# Fitting a nanobody to a helix and loop of a glyoxalase family protein

A methionine sat in a loop beside a helix, offering a flexible, nonpolar side chain among many polar neighbours. It belonged to the target, a glyoxalase/bleomycin resistance/dioxygenase family protein from Mageeibacillus indolicus.

Target sequence: MNMKPIVLDAIVLDSPDVRLLTEFYARLLSWKIDFINDETCGRVSSPNGGCKILIQLNKIYERPIWPEQKQSQQQQAHLDFELQNQEEMKIAIQHALGCGATMAKEQFGYNKSKQAYSWVTLIDPVGHPFCFVIW

Starting nanobody: QVQLVESGGGLVQPGRSLRLSCAASGYTGIISYMAWYRQAPGKQRELVASILGEDWTFYADSVKGRFTISRDNGKNTVYLQMNSLKPEDTAVYYCNVEGPEYWGQGTQVTVSS

Co-folded model of the target and the binder:
């Protein structure tokens, strides 16, 4: 008898400023803020359900370095947000920059045979990399 | 440790053109994303144009059709060709590669009769 599939409820991100990052992802994704508890924890969720993003206060936060460098704080995971086509990706990039993201200055997602980006990497306001992807 | 040097600003009459340049140094790879911002006195700094890779370009509505961003292939140098300049384009123009904390000294563009 196999276990029933377990639901992935949330991804948790550290932040030195819970409100800042919770509001960022709500605006970036057009998601709802579920709560921000005493500035120590925040959560956003999609109106369509699915995995949530939780923001957890880290008072001794060190900003990750991307791309990775030895003897620096490295990211260990990042989020991919799927988009449908190149025009949607251009719009999403401009939207993310307006929300407070920055563009990673190096990009590794250019596909020469398609002459298009399969993914683009941005940096959230506290240094987590994330990608917009087209599969 | 990226260092940005802008050049090419000046005083010009309305309807004329200027070409701005920005060279990025202190980095050993090719920077994929480069942007131009501007700030007029008493106003917020605004994005003017940006380029991703060789040919993905983005423009503010106020400059579309008049300004063209470009770069040298394989180099960390970005250009802004500014045609049909208007007094409203008067500002300090800044090159940027990583976000609002990393700015060069800027180059003044003044459009006046």
């Amino acid at each position: 008898m196999n276990m029933k599939p377990i639901v992935l409820d949330a991804i948790v991100l550290d932040s030195p400023d819970v409100r800042l990052l919770t509001e960022f992802y709500a605006r970036l994704l057009s998601w709802k803020i579920d709560f921000i508890n005493d500035e120590t924890c925040g959560r956003v969720s999609s109106p369509n359900g699915g995995c949530k993003i939780l923001i957890q206060l880290n008072k001794i936060y060190e900003r990750p370095i991307w791309p990775e460098q030895k003897q620096s704080q490295q990211q260990q995971a990042h989020l991919d947000f799927e988009l449908q086509n190149q025009e949607e990706m251009k719009i999403a990039i401009q939207h993310a920059l307006g929300c407070g993201a920055t563009m990673a200055k190096e990009q590794f997602g250019y596909n020469k045979s398609k002459q298009a980006y399969s993914w683009v990497t941005l940096i959230d306001p506290v240094g987590h990399p994330f990608c917009f992807v087209i599969w | 440790q990226v260092q940005l040097v802008e050049s090419g600003g000046g005083l010009v009459q309305p309807g004329r053109s200027l070409r701005l340049s920005c060279a990025a140094s202190g980095y050993t790879g090719i920077i994929s994303y480069m942007a131009w911002y501007r700030q007029a006195p008493g106003k917020q700094r605004e994005l003017v144009a940006s380029i991703l890779g060789e040919d993905w370009t983005f423009y503010a509505d106020s400059v579309k059709g008049r300004f063209t961003i470009s770069r040298d292939n394989g180099k960390n140098t970005v250009y802004l060709q500014m045609n049909s300049l208007k007094p409203e384009d008067t500002a300090v123009y800044y090159c940027n590669v990583e976000g609002p904390e990393y700015w060069g000294q800027g180059t003044q563009v003044t459009v006046s009769s």

All structures and binding outcomes here were predicted by computer, and none was measured. Residues are numbered sequentially along each chain, without an antibody numbering scheme.

That methionine, target Met103, initially lay against binder Tyr33 in CDR1, the first of the nanobody's three binding loops. CDR2 reached the target helix, from Gln86 onward, and target Tyr117. Each mutant was built from and compared with the working design, the best sequence up to that point.

## CDR2 and the target helix

The swap p.Trp56Ile, in CDR2, was predicted to diminish binding. The tryptophan had spread across target Gln86, Met89, Lys90 and Ile93 on the helix while also reaching Tyr117. Isoleucine is nonpolar too, but probably could not cover the same surface as a broad indole ring. The mutant could not be placed reliably, so its contacts were unknown.

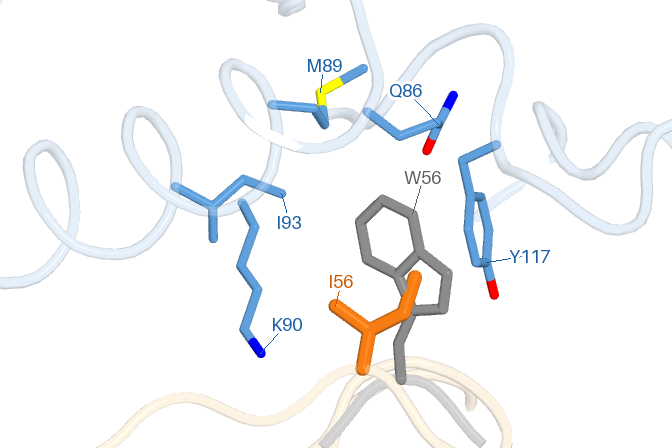
The p.Trp56Ile swap, with the old side chain in gray, the new one in orange, and target Gln86, Met89, Lys90, Ile93 and Tyr117 in blue. Dashes in these pictures mark polar contacts in a single prediction; the text follows the consensus of the predictions, so the two can differ.

A mutant combining p.Leu52Ile and p.Trp56Gln in CDR2 with p.Glu98Asn in CDR3 came out far behind in the prediction. Binder Leu52 had rested against target Gln107, Tyr117 and Val120, whereas binder Glu98 had only grazed target Thr102 and Lys105. No dependable pose emerged. Losing the tryptophan was a plausible cause, but the swaps could not be judged separately.

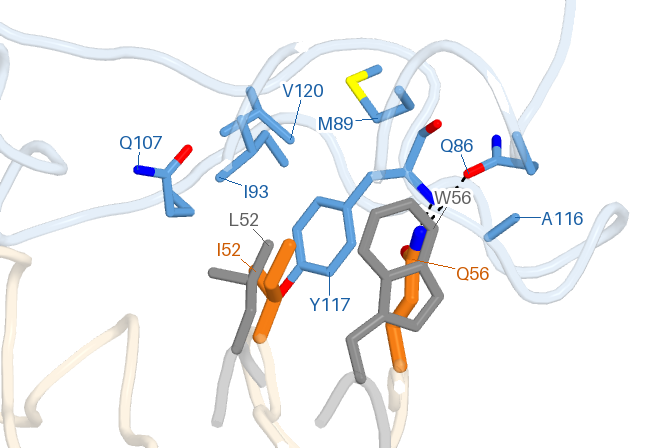
The p.Trp56Gln and p.Leu52Ile swaps near target Gln86, Met89, Ile93, Gln107, Tyr117 and Val120.

## CDR1 and CDR3 along the target loop

In CDR1, p.Tyr33Met left predicted binding about level. The methionine kept the tyrosine's contact with target Met103 and also reached Ile93, while binder Ser50 gained a hydrogen bond to target Gln94. A flexible nonpolar chain apparently could stand in for the ring in this setting, but the added contacts brought no clear advantage, and Tyr33 stayed.

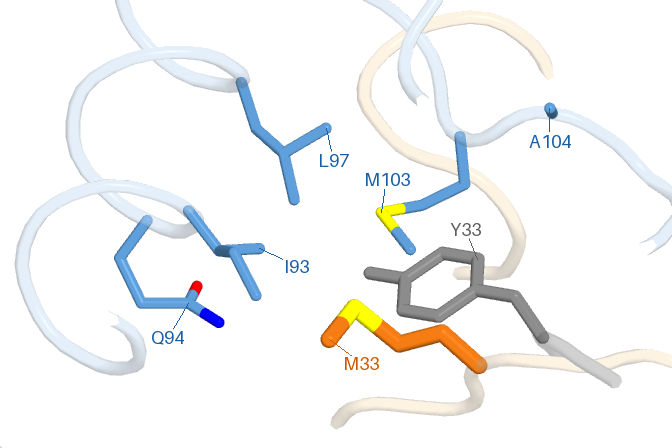
The p.Tyr33Met swap beside target Ile93, Gln94, Leu97 and Met103.

Next door, p.Ser32Asn was predicted to boost binding. The serine had hydrogen-bonded to the backbone of target Lys105 and Gln107 and leaned on Glu106 and Gln107. Asparagine held only the Lys105 backbone, while binder Phe58 gained contact with target Ile91. An amide suits exposed peptide groups, so better geometry may have outweighed the lost contacts. Asn32 entered the working design.

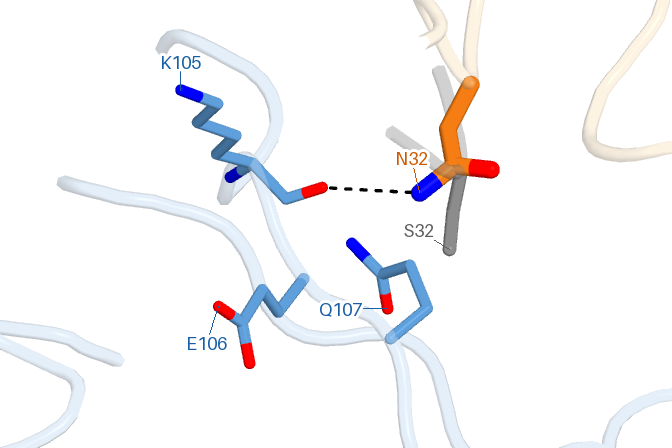
The p.Ser32Asn swap with target Lys105, Glu106 and Gln107.

Together, p.Tyr33Gly, p.Trp56Val and p.Pro100Val, one in each CDR, were predicted to destabilize the complex severely. In the working design, binder Tyr33 now hydrogen-bonded to target Gln94 and touched Leu97 and Met103. Binder Trp56 had a hydrogen bond to target Gln86, and binder Pro100 met target Thr102. The mutant had no trustworthy placement, perhaps because two large rings had gone at once, though no single swap could be blamed.

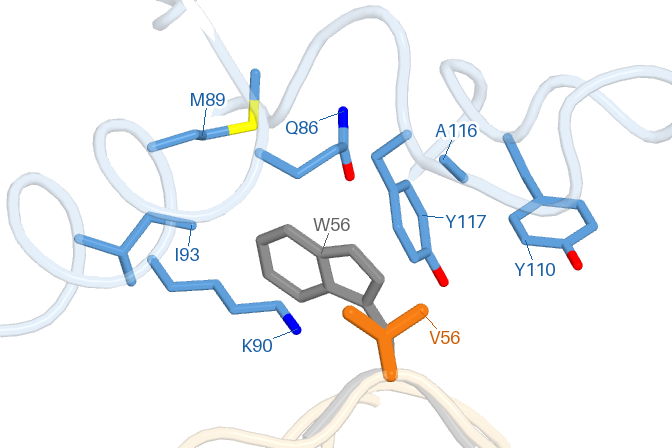
The p.Trp56Val swap, laid onto the earlier design's pose, near target Gln86, Met89, Lys90, Ile93 and Tyr117.

The CDR3 swap p.Pro100Glu came out ahead in the prediction. Glutamate touched target Thr102 just as proline had, so the contacts did not explain the gain. A freer backbone, or a negative charge in the neighbourhood of target Lys105, might have contributed. Glu100 was carried forward alongside Asn32.

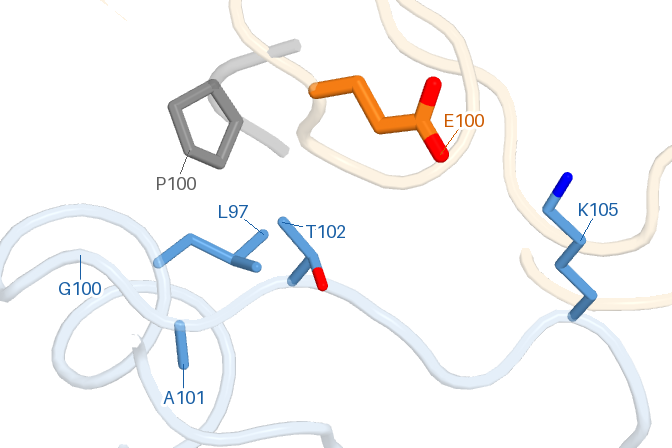
The p.Pro100Glu swap near target Leu97, Ala101, Thr102 and Lys105.

## CDR1 and CDR2 between helix and loops

In CDR2, p.Gly53Val was expected to hurt binding badly. Glycine had only brushed target Tyr117, whereas the valine backbone hydrogen-bonded to it, and other contacts appeared with target Gln94, Gln107 and Tyr110. However, binder Leu52 lost target Met103 and Val120, and binder Trp56 lost its hydrogen bond to target Gln86. A branched residue may have reshaped a loop that relied on glycine's small size and flexibility.

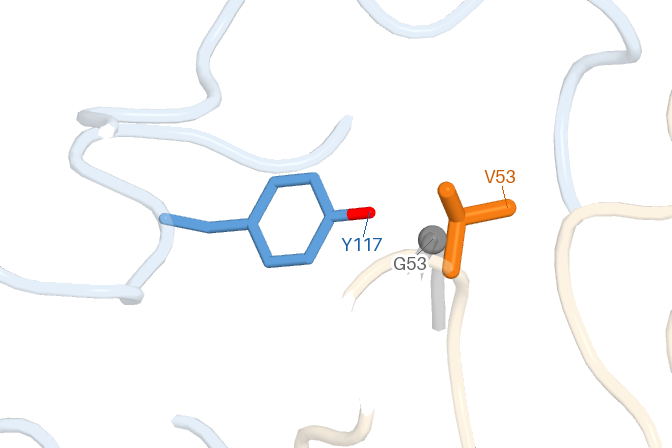
The p.Gly53Val swap next to target Tyr117.

Combining p.Asn32Asp, p.Trp56Phe and p.Phe58Trp was predicted to diminish binding sharply. Binder Phe58 had lain along target Lys90, Ile91 and Gln94, but the mutant's position was too uncertain to assign new contacts. Aspartate lacks asparagine's side-chain hydrogen-bond donor, phenylalanine lacks the indole NH, and tryptophan needs more room than phenylalanine. Any of these differences could have mattered.

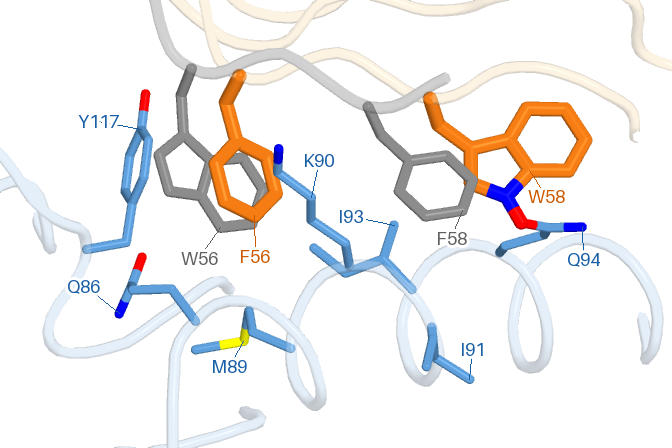
The p.Trp56Phe and p.Phe58Trp swaps with target Gln86, Met89, Lys90, Ile91, Ile93, Gln94 and Tyr117.

With p.Tyr33Arg, the nanobody fell far behind in the prediction. Like tyrosine, arginine hydrogen-bonded to target Gln94 and touched Leu97 and Met103, so the contacts alone offered no explanation. One possibility was the cost of holding a positive charge against those nonpolar side chains.

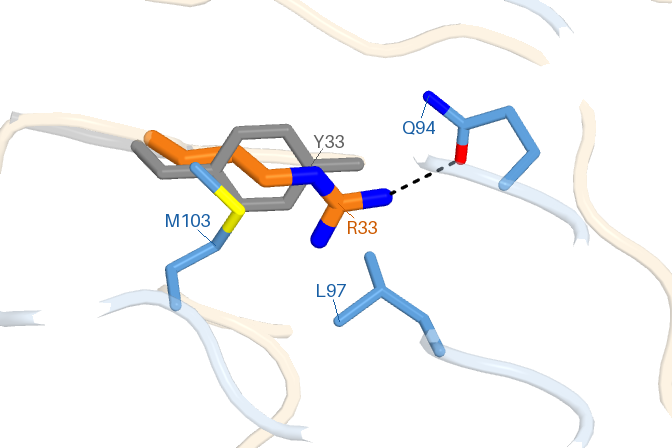
The p.Tyr33Arg swap facing target Gln94, Leu97 and Met103.

On its own, p.Leu52Ile was predicted to destabilize the complex greatly. Isoleucine kept target Met103 and Tyr117 but traded Val120 for Ile93. Binder Asn32 gained contact with target Gln107, while binder Glu98 lost contact with target Lys105. Moving the side-chain branch closer to the backbone apparently fitted poorly in this working design, although such modest rearrangements hardly explained the size of the drop.

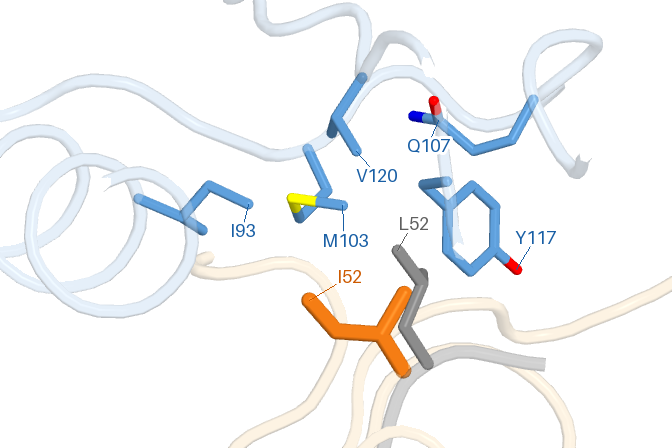
The p.Leu52Ile swap among target Ile93, Met103, Gln107, Tyr117 and Val120.

## Around target Met103 and Lys105

In CDR3, p.Glu98Pro was expected to hurt binding. Glutamate had formed a main-chain hydrogen bond with the backbone of target Met103 and rested against Lys105. Proline, which has no backbone NH to donate, touched Met103 without that bond. The nanobody shifted, gaining helix contacts through its Phe58 and Tyr59 but losing the hydrogen bonds from its Asn32 and Tyr33. The backbone pairing may have helped align the two proteins.

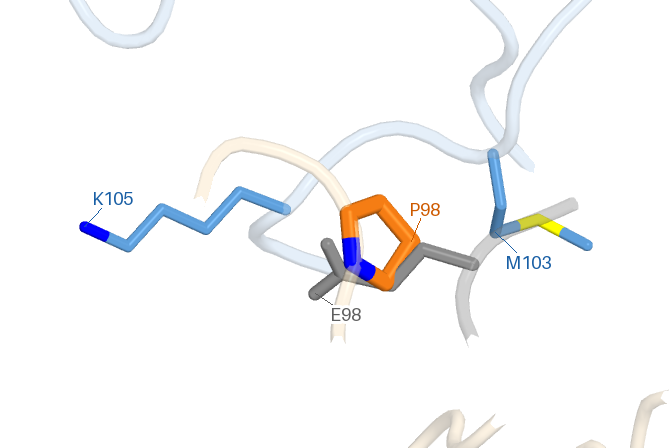
The p.Glu98Pro swap beside target Met103 and Lys105.

The CDR1 swap p.Tyr33Leu came out far behind in the prediction. Leucine still met target Met103, but lacked tyrosine's contact with Leu97 and its hydrogen bond to Gln94. Binder Glu98 also lost touch with target Lys105. Since methionine had been tolerated in the starting design, leucine's shorter, branched shape seemed a likelier problem than the missing hydroxyl alone.

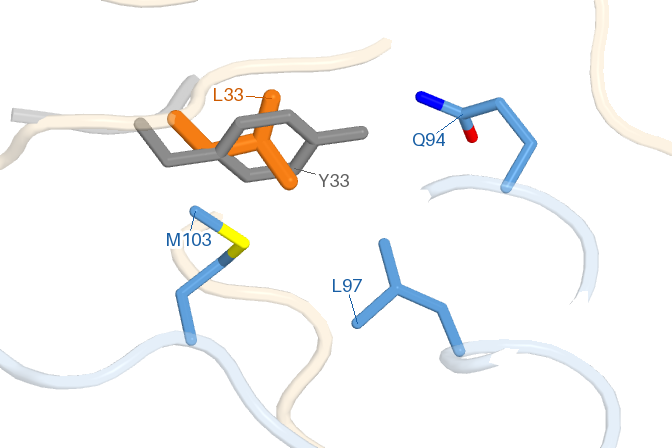
The p.Tyr33Leu swap with target Gln94, Leu97 and Met103.

A mutant carrying p.Ile30Ser, p.Leu52Ile and p.Glu98Trp was predicted to boost binding. Tryptophan kept the backbone pairing with target Met103 and lay against both Met103 and Lys105, whose long side chains can suit an aromatic face. Binder Ile52 again met target Ile93, Met103 and Tyr117, and binder position 30, in CDR1, made no lasting contact before or after. Binder Asn32 added a hydrogen bond to the backbone of target Ala104 and contacts with Lys105 and Gln107.

Because Ile52 alone had fared so poorly, one or both of its companions must have changed the balance. Trp98 was the likelier candidate, but its effect was not separated from that of Ser30. All three swaps joined the working design.

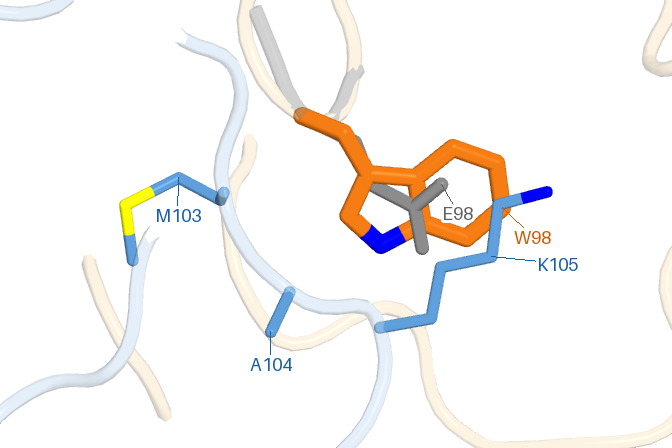
The p.Glu98Trp swap near target Met103, Ala104 and Lys105.

Farther along CDR3, p.Glu101Asn made little difference to predicted binding. Neither residue kept steady contact with the target, which probably explained why removing the charge went almost unnoticed. The working design retained Glu101.

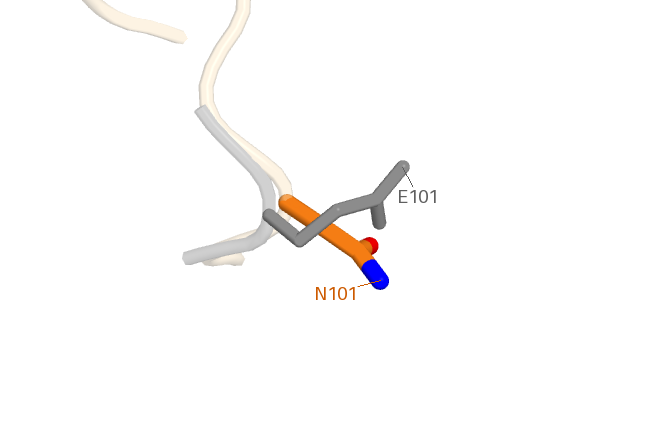
The p.Glu101Asn swap, with no target residue close enough to be drawn.

The swap p.Trp98Asn was predicted to diminish binding. Asparagine preserved the backbone bond and contact with target Met103 but no longer reached Lys105. Binder Tyr27 and Thr28 picked up that lysine, while binder Asn32 stopped resting against it and lost its bond to target Ala104. This suggested that the large ring contributed something beyond backbone pairing.

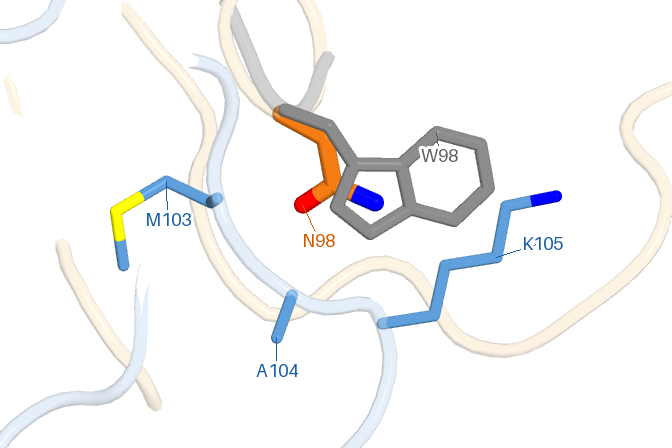
The p.Trp98Asn swap alongside target Met103, Ala104 and Lys105.

At the same position, p.Trp98Gly was expected to hurt binding severely. Glycine only skimmed target Met103 and Lys105, the backbone pairing with Met103 disappeared, and the nanobody shifted. Binder Asn32 rearranged its hydrogen bonds, giving up target Ala104 and gaining Gln107. Losing the whole side chain and loosening the backbone probably unseated this part of CDR3, and Trp98 was kept.

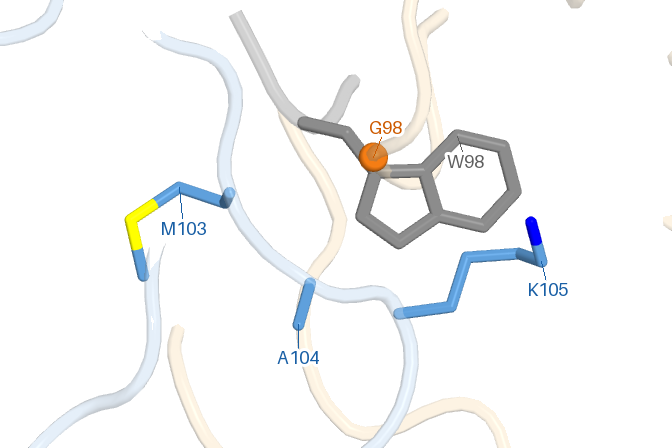
The p.Trp98Gly swap with target Met103, Ala104 and Lys105.

## The whole interface

The best design overall carried p.Ile30Ser, p.Ser32Asn, p.Leu52Ile, p.Glu98Trp and p.Pro100Glu, and it came out far ahead of the starting nanobody in the prediction.

Final nanobody: QVQLVESGGGLVQPGRSLRLSCAASGYTGSINYMAWYRQAPGKQRELVASIIGEDWTFYADSVKGRFTISRDNGKNTVYLQMNSLKPEDTAVYYCNVWGEEYWGQGTQVTVSS

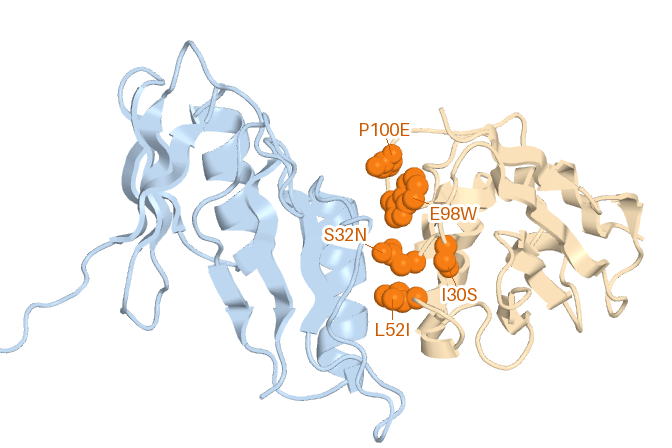
The final complex, with the target in pale blue, the binder in pale orange, and side chains that differ from the start as orange spheres.

Against the target helix, the predictions favored keeping a broad aromatic surface. Binder Trp56 covered target Met89, Lys90, Ile93 and nearby Tyr117 while hydrogen-bonding to Gln86, and every mutant that replaced it fell behind. Binder Phe58 lay farther along the helix, supported by binder Leu47, Ser50 and Thr57, though none of these was tested alone.

Along the target loop, the predictions favored hydrogen bonds to the backbone combined with cover for the side chains. That meant an amide at binder position 32, a large ring with an available backbone NH at 98, and glutamate over proline at 100. Between helix and loop, they favored tyrosine at binder position 33, with methionine a match in the starting design, glycine at 53, and an aliphatic side chain at 52.

The changes to avoid, by these predictions, were shrinking binder Trp56 or Trp98, putting proline at 98, arginine or leucine at 33, or valine at 53, and introducing Ile52 without the swaps that accompanied it.